# Shaping a Minibinder Against a Sulfurtransferase

The starting design, a 77-residue minibinder, lays a four-stranded sheet across a sulfurtransferase from Gammaproteobacteria. All structures and outcomes here are computed, and none comes from an experiment.

Target sequence: MNEQQASTAFDRDGFLNEPADWNETLAASIAQRDGINDLTPAHWKVLLSLREHYQRHHSPPLFRHICYVFEFERHCIEHLFPSQREPWRIAGLPNPGEETKTYM

Starting design: QKLNILIFISRRKNSKEKSGVWQDGEHNVSYLANINGYLVIIIVYVPPSERDKKYSKEELRKIAIEIAEEIKRKLEQ

Here is the predicted structure of the unmutated complex.
Amino acid sequence: MNEQQASTAFDRDGFLNEPADWNETLAASIAQRDGINDLTPAHWKVLLSLREHYQRHHSPPLFRHICYVFEFERHCIEHLFPSQREPWRIAGLPNPGEETKTYM
Amino acid sequence: QKLNILIFISRRKNSKEKSGVWQDGEHNVSYLANINGYLVIIIVYVPPSERDKKYSKEELRKIAIEIAEEIKRKLEQ
């Protein structure tokens, strides 16, 4: 069924169900739906930092810290992405709306 | 002395990017390239706690190049 195919990769909020399935093609696909036609090196610095941090700590970092580390202006996320939700989804990380279960 | 390194290598030969792209900050470099059909992203950066130890951009780029060359050798095996 088309519904089953469409939903097997993503949950109802558009987050990837299986983080191990994440790849650069999938990241680019999600980004295009969010209005980002090309993932530049600045985008990748944010996305890869989020994934690395999550792999070590199972929690989101402060976005301002990422901006500081890579010498971007303080609100770099909002300049690179429409909002702070997009980089988390594009990075293929678990839905933060279910955070009690995900971040425990 | 401690540098942070982030490496991503795509799982399949399906990369759009064919030639290397460098993007540098004062204390970081990044390199995106297609190596043997795989997208490779290498980011080398000095954490804020280590910035009093002056790394030049040339030193950071050299580290990134060495990593890229090792990745190329492994992908060619």
């Amino acid at each position: 069924m088309n519904e089953q195919q469409a939903s097997t990769a993503f949950d109802r909020d558009g987050f990837l169900n299986e983080p191990a399935d994440w790849n650069e093609t999938l990241a680019a696909s999600i980004a295009q739906r969010d209005g980002i036609n090309d993932l530049t090196p600045a985008h990748w610095k944010v996305l890869l930092s989020l994934r690395e941090h999550y792999q070590r700590h199972h929690s989101p970092p402060l976005f301002r810290h990422i901006c500081y580390v890579f010498e971007f202006e303080r609100h770099c996320i909002e300049h690179l992405f429409p909002s702070q939700r997009e980089p988390w989804r594009i990075a293929g990380l678990p839905n933060p709306g279910e955070e009690t279960k995900t971040y425990m | 002395q401690k540098l942070n390194i982030l490496i991503f290598i795509s799982r399949r030969k399906n990369s759009k990017e064919k030639s290397g792209v460098w993007q540098d900050g004062e204390h970081n470099v990044s390199y995106l390239a297609n190596i043997n059909g795989y997208l490779v992203i290498i980011i080398v950066y000095v954490p804020p706690s280590e910035r009093d130890k002056k790394y030049s951009k040339e030193e950071l780029r050299k580290i990134a190049i060495e990593i890229a060359e090792e990745i190329k050798r492994k992908l060619e095996q």

Binder strands 1 and 4 cover the target's W22, E24, W44, K45 and L48, while strands 2 and 3 reach its P41. A binder loop and helix 1 flank the target's Y68 through E71. Substitutions below are always in the binder, and the residues they contact are the target's.

## Candidate 1

Problem: Q23, on strand 2, rests against P41 and hydrogen-bonds to the A42 backbone. What does Q23→E do?

Solution: It outperforms the start in silico and is kept. The A42 bond goes, but P41 contact stays. Elsewhere, binder F8 gains W44 and binder S10 bonds to the E24 backbone, so the benefit may be indirect.

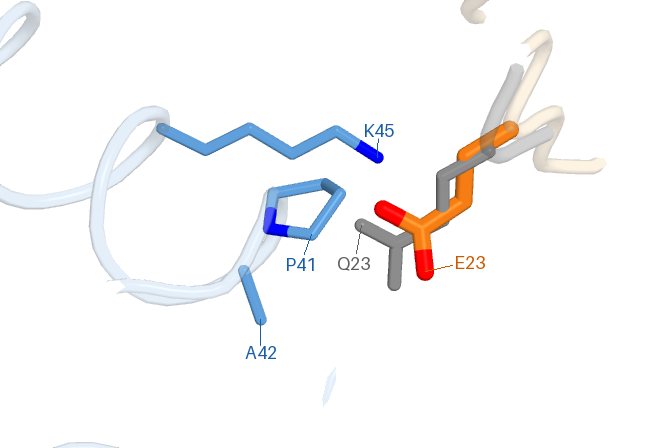
Q23→E near target P41, A42 and K45, with the old side chain gray, the new one orange and target residues blue. Throughout, dashed lines are the polar contacts of just the one model drawn; a bond that most other predictions lack is treated as absent in the text.

## Candidate 2

Problem: S30, on strand 3, only grazes K45. How does S30→D fare?

Solution: The predicted effect is negative. Aspartate forms a salt bridge with K45, but binder N28 loses contact with F70. The new ion pair may disturb a more useful arrangement next door.

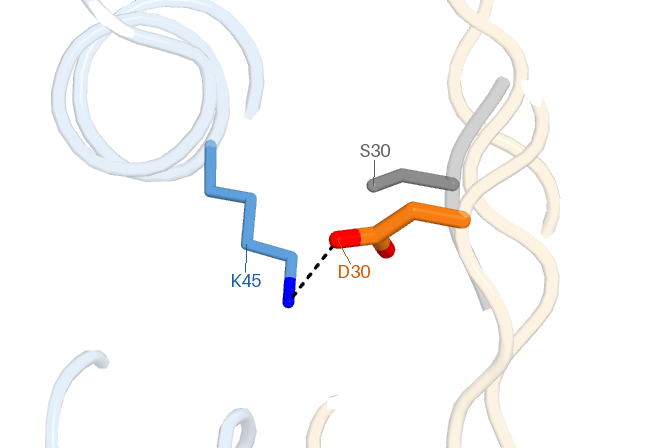
S30→D beside target K45.

## Candidate 3

Problem: L6 touches L48 and E52, F8 spans W22 to E24 plus W44 and L48, N28 bonds to K45 and E71, and L39 meets E24. What follows from L6→F, F8→S, N28→D and L39→Y?

Solution: The candidate underperforms badly in silico, with no reliable placement. Losing the broadly engaged F8 ring is a plausible cause, though untested alone.

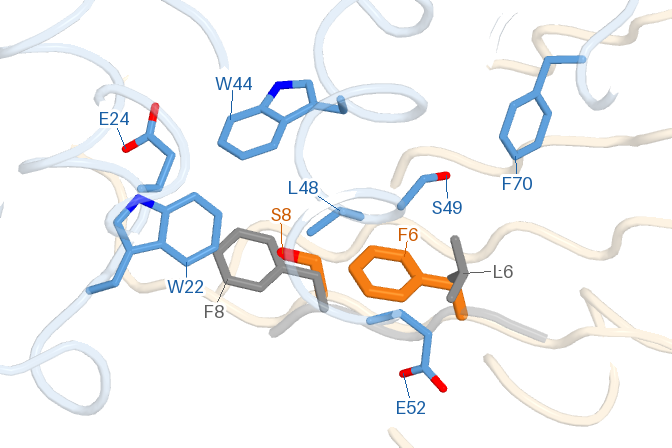
F8→S and L6→F, overlaid on the earlier pose, near target W22, W44, L48 and E52.

## Candidate 4

Problem: F8 lies against both tryptophans, R11 brushes T25, E23 covers P41, and E26 bonds through its backbone to the like-charged E71. What about F8→V, R11→F, E23→F and E26→Q?

Solution: The set is computed to be highly unfavorable, and docking becomes uncertain. Valine may be too short to replace the ring, although the other substitutions could contribute.

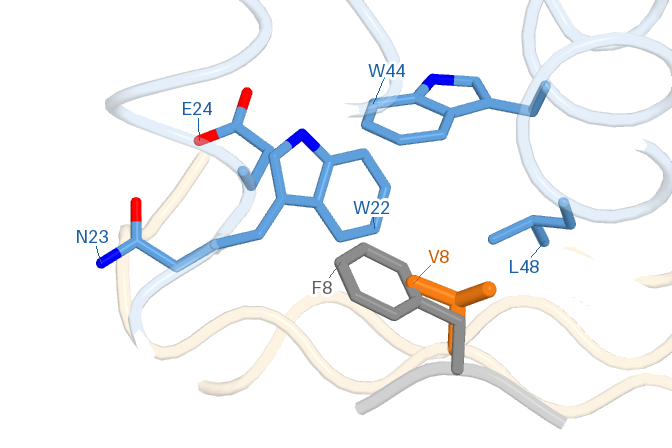
F8→V, overlaid on the earlier pose, near target W22, W44 and L48.

## Candidate 5

Problem: N28, on strand 3, hydrogen-bonds to K45 and E71 and leans on F70. How does N28→L compare?

Solution: The predicted effect is strongly negative: this substitution alone leaves no trustworthy pose. Leucine is similar in size but has no side-chain hydrogen bonds to offer, which suggests that the amide's polar contacts matter.

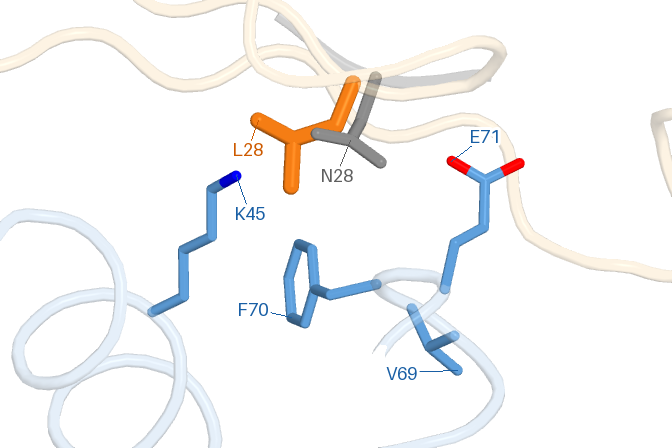
N28→L, overlaid on the earlier pose, near target K45, F70 and E71.

## Candidate 6

Problem: L6 contacts L48 and E52, S10 bonds to the E24 backbone, and R51 bonds to the V69 backbone. Where do L6→Y, S10→L and R51→I lead?

Solution: They underperform by a wide margin in silico, without a dependable complex. Lost hydrogen bonds or crowding by tyrosine could be responsible.

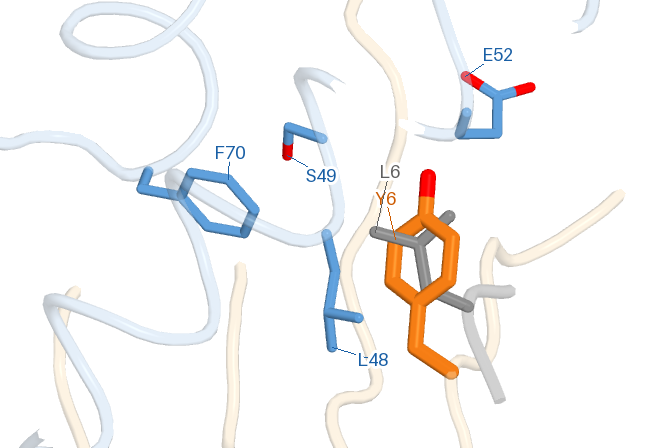
L6→Y near target L48, S49, E52 and F70.

## Candidate 7

Problem: S10 meets E24, E23 meets P41, N28 links K45 and E71, and Y45 covers V69 and F70. What comes of S10→T, E23→Q, N28→D and Y45→E?

Solution: Together they are computed to be very unfavorable, and the pose is unresolved. Acids beside the target's E71 and its nonpolar V69 and F70 are likely liabilities, but neither is isolated.

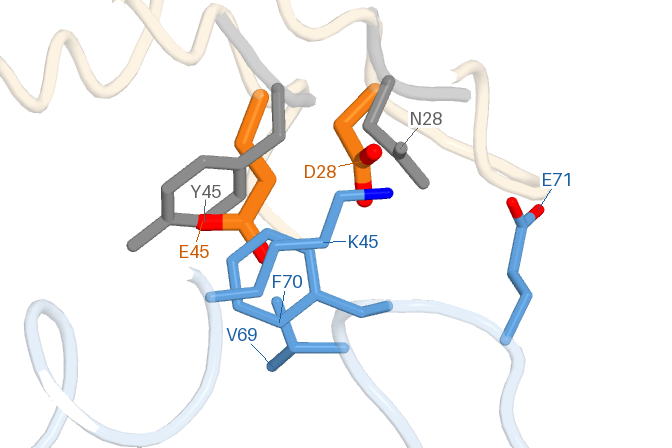
N28→D and Y45→E, overlaid on the earlier pose, near target K45, V69, F70 and E71.

## Candidate 8

Problem: F8 contacts the tryptophans, E23 touches P41, and H27 and N28 both bond to E71. What happens with F8→S, E23→Y, H27→F and N28→S?

Solution: The predicted effect is sharply negative, with no credible docking. The set strips a nonpolar anchor and alters polar contacts at once, and either might suffice.

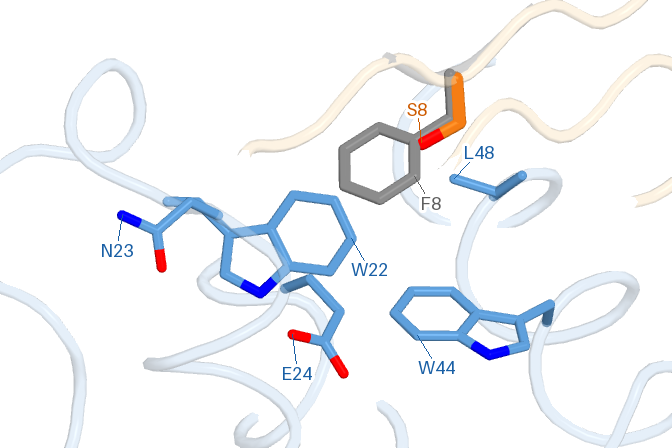
F8→S, overlaid on the earlier pose, near target W22, W44 and L48.

## Candidate 9

Problem: I43, on strand 4, lies against K45 and F70. What does I43→E bring?

Solution: In silico it underperforms severely and cannot be placed with confidence. Despite the nearby lysine, this site probably wants a nonpolar group against F70 and the hydrocarbon stem of K45. Burying a carboxylate there would cost it its surrounding water.

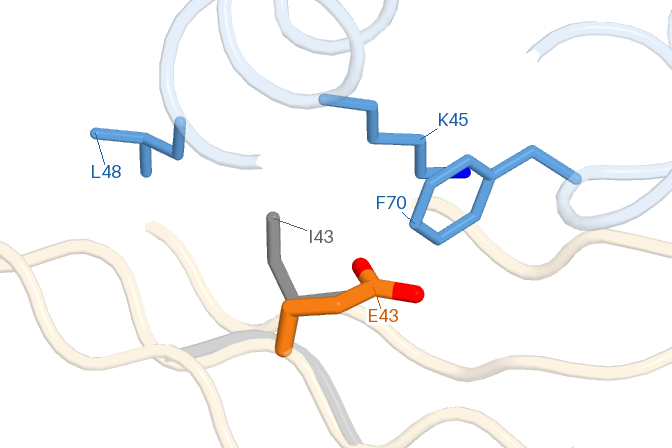
I43→E, overlaid on the earlier pose, near target K45, L48 and F70.

## Candidate 10

Problem: E26 sits by E71, L39 touches E24, P48 contacts Y68 and V69, and R51 bonds to the V69 backbone. What results from E26→Q, L39→F, P48→L and R51→W?

Solution: The combination is computed to be favorable and becomes the best design so far. Binder Q26 keeps the backbone bond without the like charge, F39 adds W44, and binder L48 retains proline's partners. W51 trades a hydrogen bond for packing against V69 and E71. Less repulsion and more aromatic contact may both help, but the credit cannot be divided.

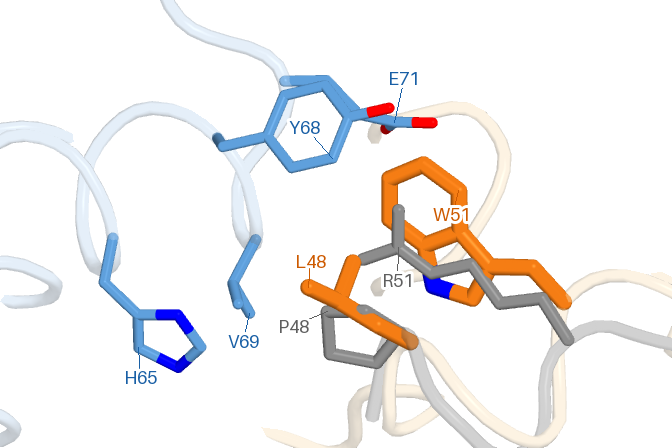
P48→L and R51→W near target Y68, V69 and E71.

## Candidate 11

Problem: F8 and I41 both touch W44 and target L48, while Q26 and N28 bond to E71. How do F8→Y, Q26→L, N28→Y and I41→V perform?

Solution: The predicted effect is heavily negative, and no clear pose emerges. Removing the N28 amide is a reasonable suspect given candidate 5, so the milder substitutions cannot be judged.

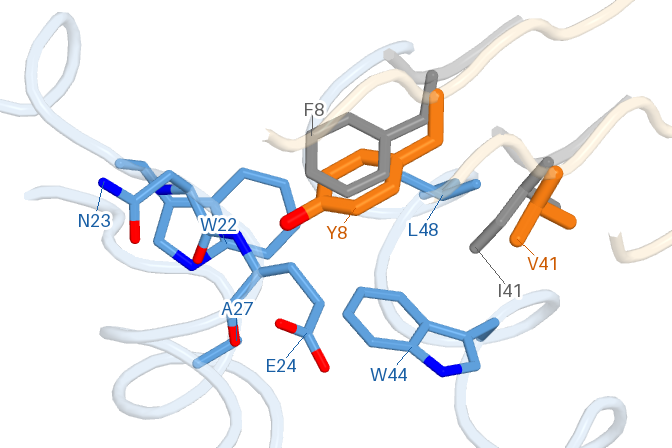
F8→Y and I41→V, overlaid on the earlier pose, near target W22, W44 and L48.

## Candidate 12

Problem: F8 and F39 share E24 and W44, R12 forms a salt bridge with E24, and S30 skims K45. What about F8→W, R12→Y, S30→W and F39→Y?

Solution: This candidate greatly underperforms in silico, its placement left in doubt. The added bulk may overfill the interface, and tyrosine cannot sustain the salt bridge.

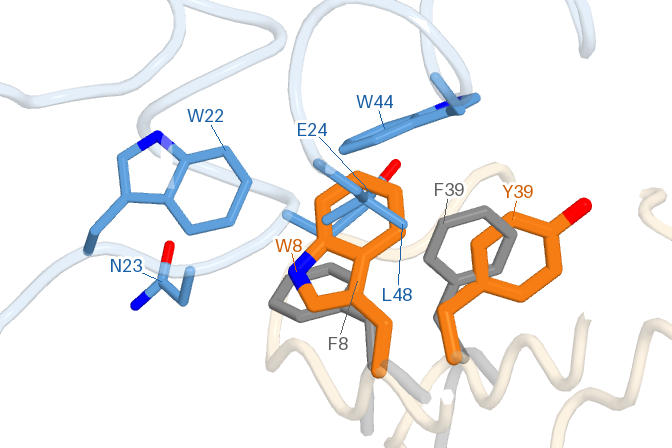
F8→W and F39→Y, overlaid on the earlier pose, near target W22, E24 and W44.

## Candidate 13

Problem: E23 touches P41, Q26 bonds to E71 through its backbone, and binder L48 meets Y68 and V69. What do E23→Y, Q26→R and L48→P change?

Solution: The predicted effect is positive, and all three are carried forward. Each position keeps its partners, and binder W51 gains Y68. Tyrosine may stack well on P41, and arginine may suit the acidic E71, although no salt bridge appears. Individual contributions remain unknown.

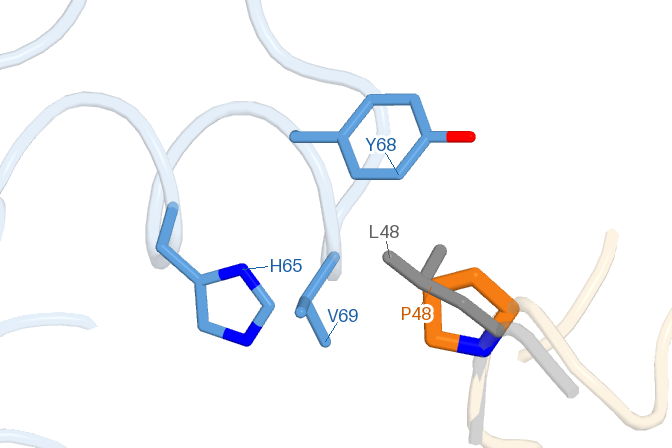
L48→P near target H65, Y68 and V69.

## Candidate 14

Problem: L6 contacts L48 and E52, R26 bonds to E71, and I43 and Y45 share F70. What follows from L6→T, R26→F, I43→H and Y45→P?

Solution: They are computed to be deeply unfavorable, yielding no convincing complex. Proline may disrupt strand 4, and histidine brings polarity to a site that seems to prefer hydrocarbon.

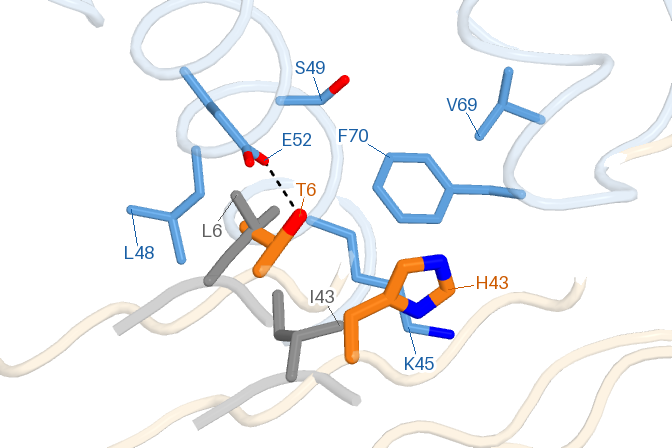
I43→H and L6→T near target K45, L48, E52 and F70.

## Candidate 15

Problem: F8 and F39 contact W44, while N28 and I43 contact K45 and F70. How do F8→L, N28→G, F39→M and I43→V fare?

Solution: They underperform markedly in silico, with no settled pose. Giving up rings, an amide and a methyl group together probably leaves the surface poorly filled.

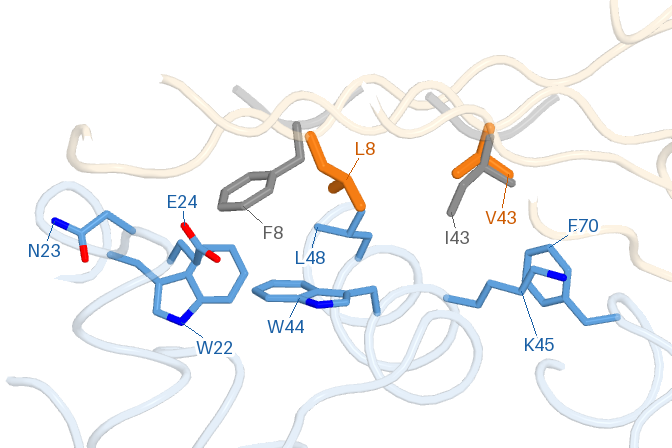
F8→L and I43→V, overlaid on the earlier pose, near target W22, W44, K45 and F70.

## Candidate 16

Problem: P48, in helix 1, sits against Y68 and V69. What does P48→E do?

Solution: The substitution is computed to be unfavorable. Glutamate keeps Y68 but loses V69. Proline and leucine both reach that valine, suggesting a preference for a nonpolar side chain.

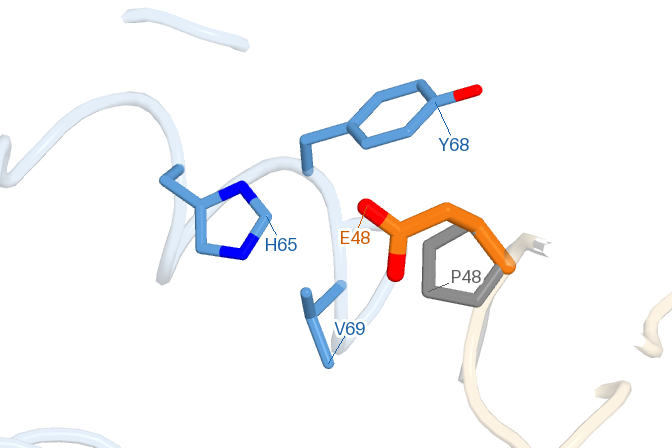
P48→E near target H65, Y68 and V69.

## What the Target Wants

Candidate 13 is the overall best, with a confidently modelled interface, and it far outperforms the start in silico. Its net substitutions are Q23→Y, E26→R, L39→F and R51→W.

Final design: QKLNILIFISRRKNSKEKSGVWYDGRHNVSYLANINGYFVIIIVYVPPSEWDKKYSKEELRKIAIEIAEEIKRKLEQ

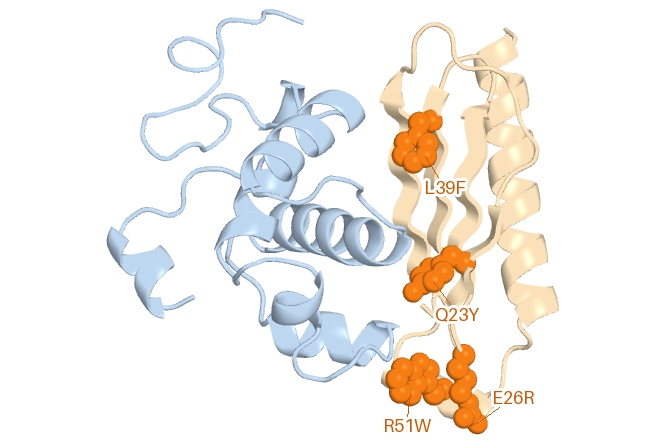
The final complex, with the target pale blue, the binder pale orange and side chains that differ from the start as orange spheres.

The predictions favor nonpolar cover over the target's W22, W44 and L48, supplied by binder L6, F8, F39 and I41. Every candidate that replaces F8 fares poorly, though always alongside other substitutions. A second nonpolar group, binder I43, Y45, P48 and W51, covers the target's Y68, V69 and F70, while binder Y23 and L32 rest on P41.

Polar contacts complete the modelled fit: the amide of binder N28 at K45, H27 and the backbone of R26 at E71, and S10 and R12 at E24. Single substitutions argue most clearly against leucine at binder position 28 and against acids at binder positions 30, 43 and 48, even where a target lysine lies within reach.